# Tuning a nanobody against a phage tail assembly protein

The target is a phage tail assembly protein from Phyllobacteriaceae, or possibly one domain of it. The site has two parts: an exposed β-strand and a neighboring helical face rich in charged residues. All structures and outcomes here are computed, and none has been checked by experiment.

Target sequence: MAEIVVPLSRQYEAHGEVFKSVTVREPGWEDYLALGEPYEIQRAGGQEVVIENTATIAAYVKRCIVTPGTEKLGELGVLDSRKVRDTVIDFFRHSSPPAVS

Starting nanobody: QVQLQESGGGLVQPGGSLRLSCAASGFTDNDSDMSWVRQAPGEGREWVSVIYSDSGLIYYVDSVKGRFTIARDNVKNTLYLLMDSLKSDDTAVYYCAKEVYITPNTYIIYWGQGTQVTVSS

Predicted structure:
């Protein structure tokens, strides 16, 4: 199971713990079965349109936090929250096998 | 109207370097996510690197980490890929891609025409 350490823009302290990074794991098949696809891709006329499901993305992020505990992340600023989100979503965009043509 | 145009590809020996450029024109924004995506003959598309506009994060596929560097010049509306220590496995057509949001949760992926990178001795 792949894990990624997400460096944050600054140090945080929550519930007596000091942290400067968030560790996320790769979503697994149990996560996928529970949540499904975090986005839909529609293709027309050589154009790809991607529709994100923000609720599903949030659910993946919450399930994939390894450390610190999710309860400690309420203090993350918007920039660092986006870093964590984007790191989890990367598993869907960049770890996929080559597209079937 | 809108256009992504790659340049900088070519023939290079193993261990060599190339710098790819992608000029964006006709777009009304400068803050979309941008990517380099490559496709070798008979292979699927592989996202090589992404620069995320919202978070500032940069992604690289494992096979290019430490060798490739993505950069964006928002004044020139140009995306770069600096490719060092090139290997034969890097041979592919390299495409620039731009993800432009049309609503808060929906975006269009625009593709360039591609530039050929060939690494052979």
């Amino acid at each position: 199971m792949a894990e990624i350490v997400v460096p944050l823009s600054r140090q945080y302290e929550a519930h007596g713990e000091v942290f400067k990074s968030v560790t996320v794991r790769e979503p697994g098949w149990e996560d996928y079965l529970a949540l499904g696809e975090p986005y839909e891709i529609q293709r027309a006329g050589g154009q790809e349109v991607v529709i994100e499901n923000t609720a599903t993305i949030a659910a993946y992020v919450k399930r994939c936090i390894v450390t610190p505990g999710t309860e400690k992340l309420g203090e993350l600023g918007v920039l660092d929250s986006r870093k964590v989100r984007d790191t989890v979503i990367d598993f869907f965009r960049h770890s996929s096998p080559p597209a079937v043509s | 109207q809108v256009q992504l145009q790659e340049s900088g590809g070519g023939l290079v020996q193993p261990g060599g370097s190339l710098r790819l450029s992608c000029a964006a024109s006709g777009f009304t924004d400068n803050d979309s996510d941008m990517s380099w995506v490559r496709q070798a003959p008979g292979e699927g598309r592989e996202w090589v690197s992404v620069i995320y506009s919202d978070s500032g994060l940069i992604y690289y596929v494992d096979s290019v980490k430490g060798r490739f560097t993505i950069a964006r010049d928002n004044v020139k509306n140009t995306l770069y890929l600096l490719m060092d220590s090139l290997k034969s496995d890097d041979t592919a057509v390299y495409y620039c891609a731009k993800e432009v949001y049309i609503t808060p949760n929906t975006y269009i992926i625009y593709w360039g025409q591609g530039t050929q990178v060939t690494v052979s001795s």

Residues are numbered sequentially along each chain, without an antibody numbering scheme. The nanobody's third binding loop, CDR3, lies along the strand, where its N105, Y107 and I109 form backbone hydrogen bonds with target E52, V50 and E48, respectively. Its CDR2 covers the helical face, meeting target R82, K83, D86, D90 and H94, while binder E99 forms a salt bridge with target R93. Each round mutates the working design, meaning the best one so far, and is compared with it.

Round 1. The mutation I109D is expected to reduce affinity sharply. In CDR3, I109 pairs its backbone with target E48 and rests against both E48 and V50. Aspartate could in principle keep that backbone bond, but the variant has no reliable binding pose. Replacing a hydrophobic side chain with a negative charge beside a glutamate probably makes the pairing too costly.

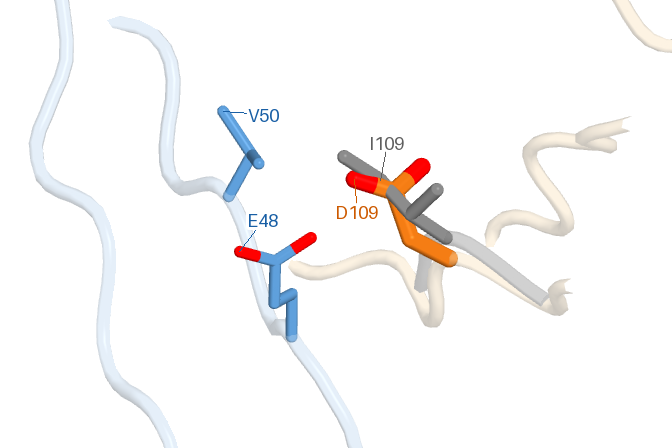
I109D near target E48 and V50, with the variant laid onto the earlier design's pose, the old side chain in gray, the new one in orange and target residues in blue. Each close-up shows one of several predicted models, with close polar atoms joined by dashes; the text counts only contacts that most of the models share.

Round 2. With Y101W+N105G, predicted affinity falls. Both CDR3 residues normally hold target E52, Y101 through a hydrogen bond and packing, and N105 through packing and bonds to its backbone. After the swap, the nanobody cannot be placed with confidence. Tryptophan lacks the tyrosine hydroxyl, and glycine removes a side chain while loosening the loop, so either could be responsible.

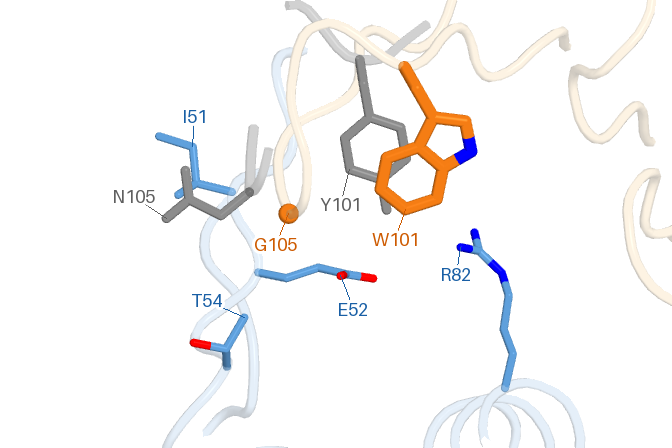
Y101W+N105G, shown with target I51, E52, T54 and R82.

Round 3. Y59D, in CDR2, lowers predicted affinity. The tyrosine lies against target D90 and H94, whereas the aspartate variant finds no convincing pose. A likely reason is that it gives up a broad ring surface and brings a negative charge toward D90.

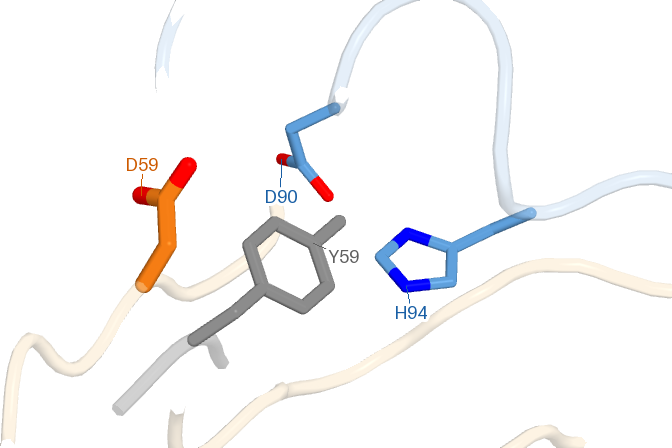
Y59D beside target D90 and H94.

Round 4. Y101R leaves predicted affinity about level. A salt bridge to target E52 replaces the tyrosine's hydrogen bond and packing, but the arginine also sits near the positive target R85. Elsewhere, binder L57 loses contact with target K83. The gains and costs may cancel, and the working design keeps Y101.

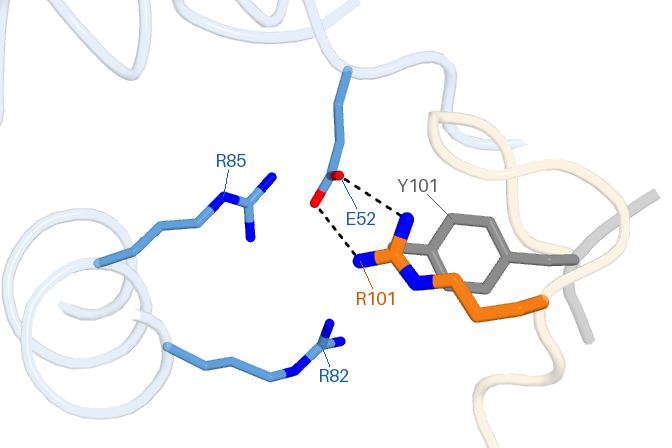
Y101R among target E52, R82 and R85.

Round 5. Predicted affinity falls steeply with Y101H+I109K. The original residues contact target E52, E48 and V50 along the strand, and the variant has no dependable pose from which to read new contacts. Lysine might look like a natural partner for E48, yet both charged replacements at 109 have now accompanied large losses. That suggests a preference for nonpolar side chains, although the histidine may share the blame here.

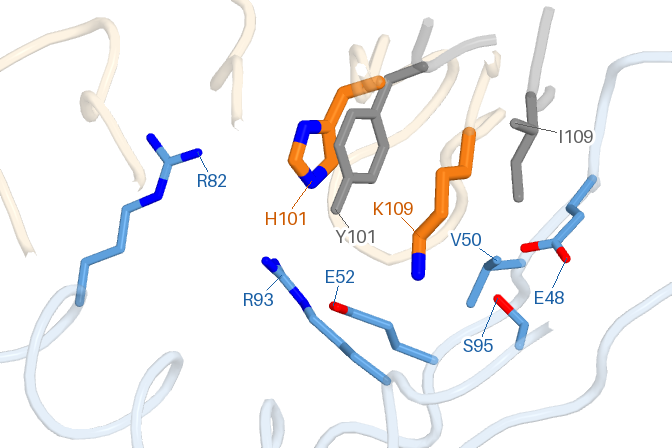
Y101H+I109K with target E48, V50, E52, R82, R93 and S95.

Round 6. Y52G+Y110N is expected to reduce affinity. Binder Y52, in CDR2, presses on target D86 and hydrogen bonds to D90, while Y110, in CDR3, only grazes target Q47. How the variant would dock is uncertain. Stripping the side chain from position 52 seems the likelier cause, but this pair cannot establish it.

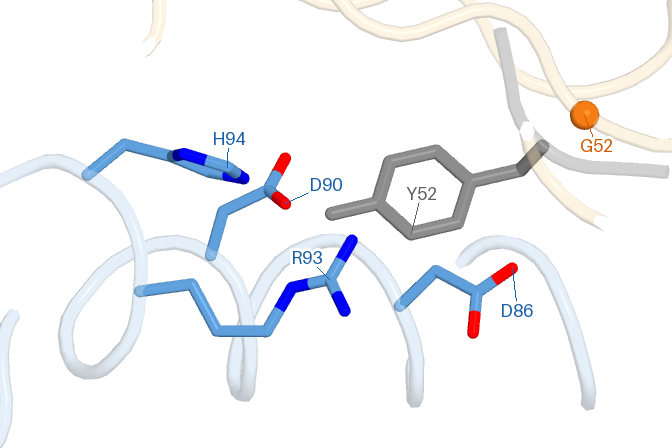
Y52G laid onto the earlier design's pose, with target D86, D90, R93 and H94.

Round 7. For Y52F+Y107L, predicted affinity drops. Without its hydroxyl, residue 52 loses the hydrogen bond to target D90 and leans on D90 and H94 in place of D86. Binder L107 keeps the backbone bond and packing with target V50 but no longer reaches E52. Each mutation thus sheds a contact with an acidic residue, and either loss could matter. The starting nanobody remains the working design.

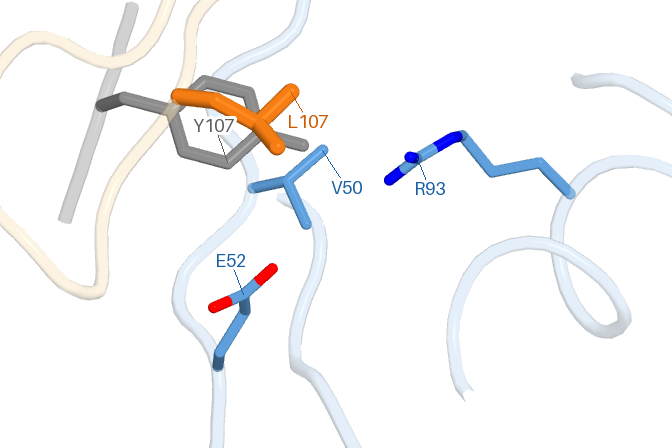
Y107L next to target V50, E52 and R93.

Round 8. With D31R+I109V, predicted affinity rises, and both mutations enter the working design. V109 retains the backbone bond and packing with target E48 but gives up contact with target V50. In CDR1, D31 has no consistent partner, and R31 ends up near the like-charged target R85. Binder L57 also shifts from target K83 to D86. These contacts do not explain the gain, and neither mutation can be credited alone, though position 109 evidently tolerates a smaller hydrophobic residue.

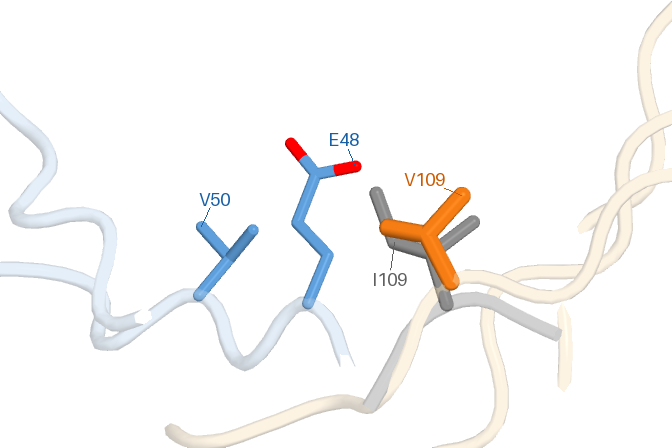
I109V alongside target E48 and V50.

Round 9. N105L is expected to reduce affinity greatly. The asparagine holds the backbone of target E52 through both its own backbone and its side chain. Leucine is similar in size, but its side chain cannot hydrogen bond, and no trustworthy pose emerges. Together with the glycine variant in round 2, this suggests that the amide helps fasten this end of the strand pairing.

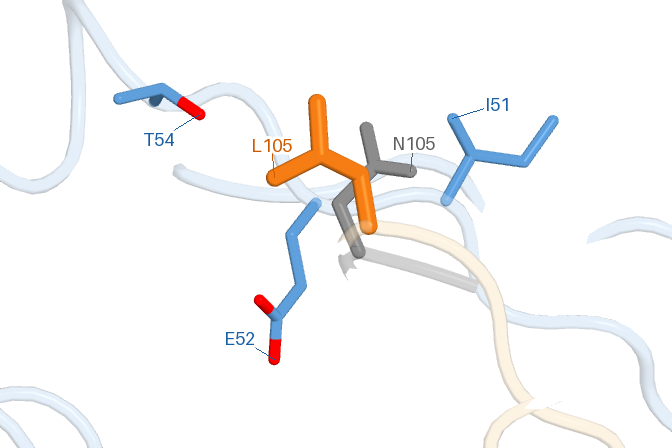
N105L near target I51, E52 and T54.

Round 10. Y52R is expected to enhance affinity, and it is carried forward. Going into this round, the tyrosine lies against target D86 and D90 and hydrogen bonds to D90 and R93. Arginine keeps the D86 packing and forms salt bridges with both aspartates, which sit about one helical turn apart. Binder V50 and Y59 also gain contact with target R93, while binder S55 loses its contacts with R82 and D86. The salt bridges appear to outweigh that loss and two possible repulsions, between R52 and target R93 and between binder D54 and target D86.

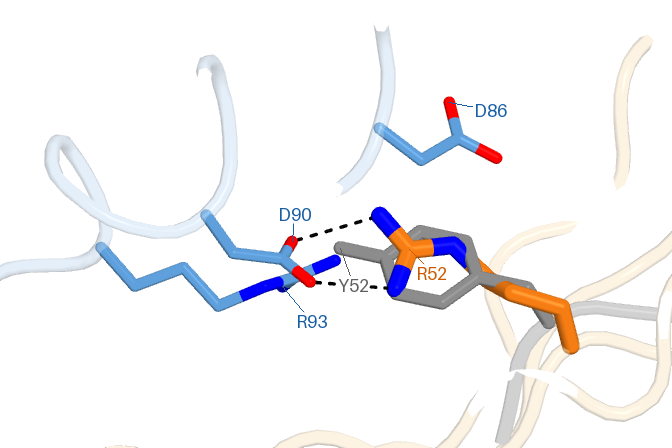
Y52R with target D86, D90 and R93.

Round 11. Y107D+I108L sends predicted affinity far down. Binder Y107 pairs with the backbone of target V50 and covers V50 and E52, while I108 rests on target Q47. The variant settles into no clear binding arrangement. An aspartate beside E52 is the more obvious suspect, echoing round 1, but the changed branching at 108 may also count.

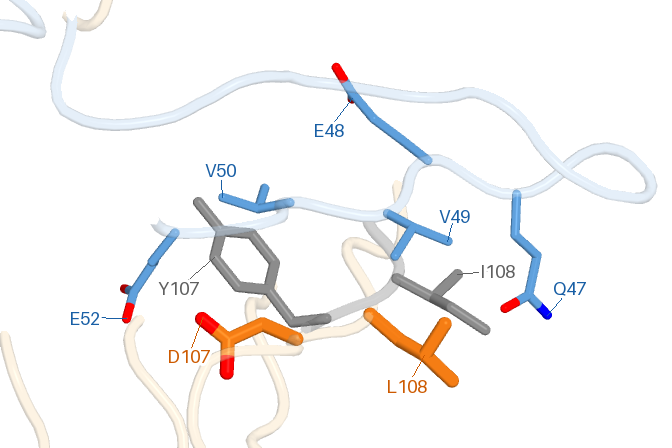
Y107D+I108L along target Q47, E48, V49, V50 and E52.

Round 12. I108D causes a large fall in predicted affinity. Where isoleucine sits against target Q47, aspartate only brushes Q47, E48 and V49. This single mutation shows that position 108 matters despite its modest contact. Lost nonpolar packing and an added negative charge near E48 are both plausible causes.

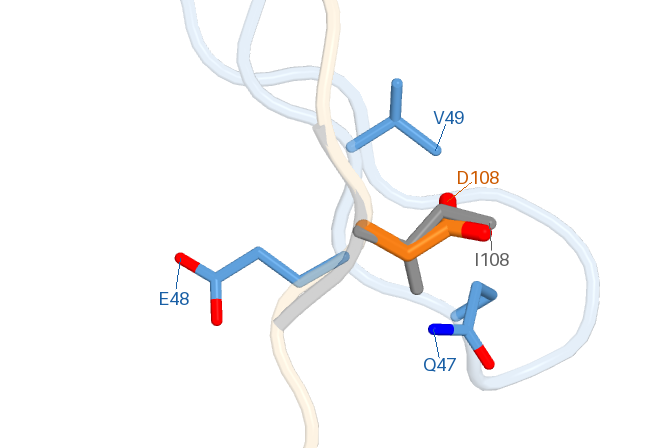
I108D beside target Q47, E48 and V49.

Round 13. Predicted affinity is essentially unchanged by V109L. Leucine makes the same backbone bond and packing with target E48 as valine, which stays in the working design. Isoleucine, valine and leucine all appear acceptable here, so hydrophobic character probably matters more than exact shape.

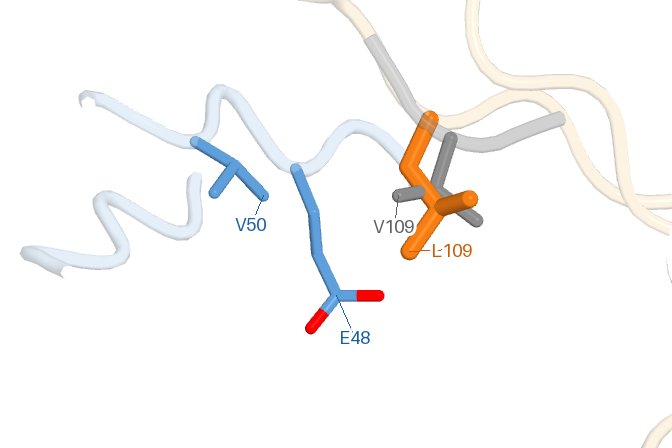
V109L next to target E48 and V50.

Round 14. R52I+Y110L is expected to reduce affinity substantially. I52 touches target D90 but cannot form the arginine's salt bridges, and L110 loses the tyrosine's faint contact with target Q47. The nanobody also shifts, bringing its acidic D33 and E99 near target D90 and pulling its W47 and V50 off R93 and its Y59 off D90. Given round 10, losing the positive charge at 52 is the likely cause, although Y110L is not tested separately.

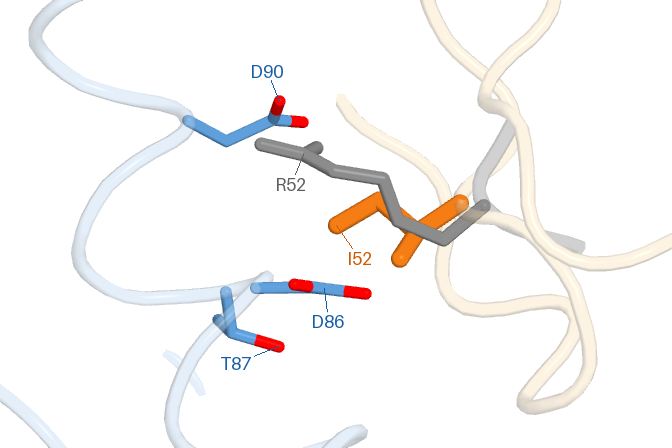
R52I with target D86, T87 and D90, the old binder laid onto the new pose.

Round 15. L57V+I58T raises predicted affinity, and both CDR2 mutations join the working design. L57 contacts target K83 at this stage, whereas V57 meets both K83 and D86. Residue 58 has no lasting contact with the target before or after. Elsewhere, binder W47 picks up target P98, S55 picks up R82, and D54 is no longer close to D86, though binder R52 now nears target R85. The loop may simply seat better on the helix, with either mutation contributing.

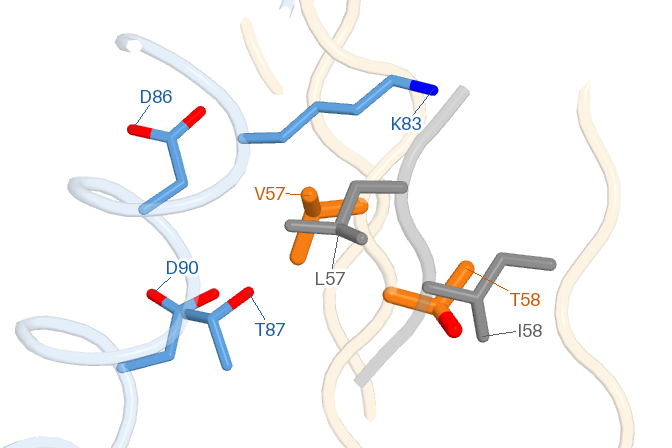
L57V+I58T near target K83, D86, T87 and D90.

Round 16. Predicted affinity falls with Y59T+Y107M. Binder Y59 spans target D90, R93 and H94 and hydrogen bonds to H94, while the shorter threonine reaches only D90, through packing and a hydrogen bond. M107 preserves the tyrosine's contacts with target V50 and E52, but binder Y101 loses its hold on E52. The cost could therefore come from the helix, the strand or both.

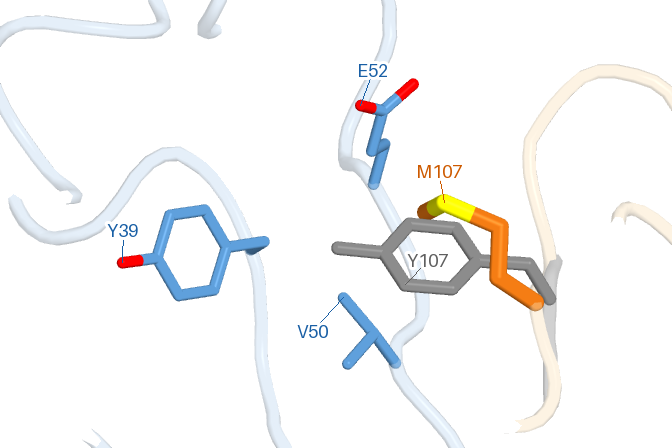
Y107M among target Y39, V50 and E52.

Round 17. S55N+Y107V is expected to reduce affinity severely. In CDR2, the small S55 fits against target R82 and K83 and hydrogen bonds to D86, while binder Y107 lies over target V50 and E52. The variant's placement is too uncertain to assign contacts. Asparagine may crowd the helix, or valine may be too short to replace the ring.

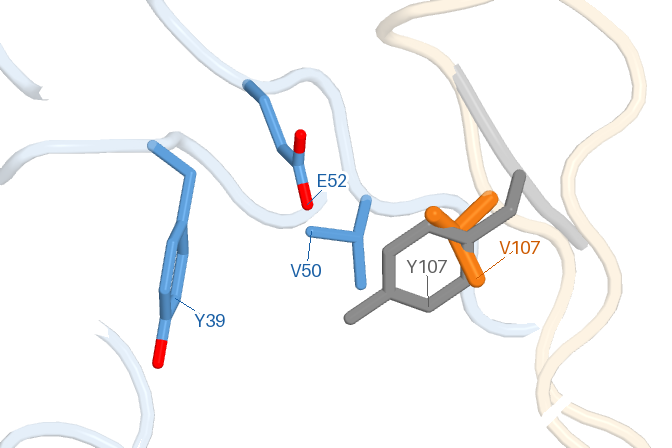
Y107V with target Y39, V50 and E52.

The best design overall comes from round 15 and carries D31R+Y52R+L57V+I58T+I109V. Its predicted affinity is far above that of the starting nanobody, though confidence in its modelled interface is only moderate.

Final nanobody: QVQLQESGGGLVQPGGSLRLSCAASGFTDNRSDMSWVRQAPGEGREWVSVIRSDSGVTYYVDSVKGRFTIARDNVKNTLYLLMDSLKSDDTAVYYCAKEVYITPNTYIVYWGQGTQVTVSS

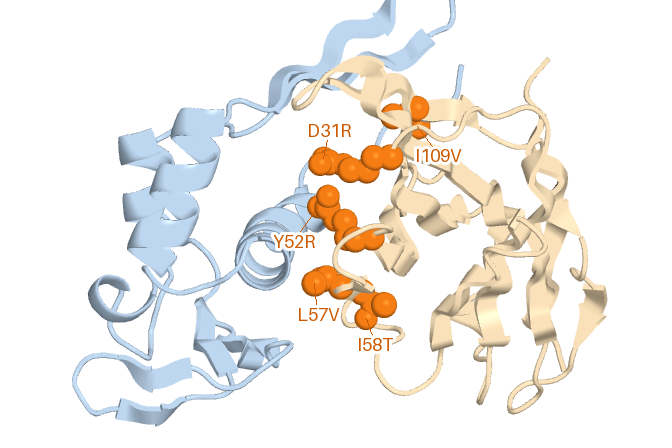
The whole final complex, with the target in pale blue, the binder in pale orange and the side chains that differ from the start as orange spheres.

Along the target's strand, the predictions favor a CDR3 that pairs backbone to backbone through positions 105, 107 and 109. They favor asparagine at 105, isoleucine over aspartate at 108, and an aliphatic residue at 109. Tyrosine is the safest choice at 107, although every replacement comes with a second mutation. Position 101 can engage target E52 with either tyrosine or arginine.

On the helical face, the predictions favor arginine at binder position 52 to bridge target D86 and D90, and tyrosine at 59 to cover D90, R93 and H94. Binder S55 and V57 fill in around target K83 and D86, while binder D54 and E99 pair with target R82 and R93. The framework tryptophans W47 and W111 rest on the target loop around P98.

The changes to avoid, by these predictions, are removing the amide at 105, trimming the rings at 59 and 107, and putting aspartate at 59 or 107 through 109, close to the target's own acidic residues. Charge appears most useful where it meets opposite charges on the helix, while the strand favors backbone pairing supported by hydrophobic side chains.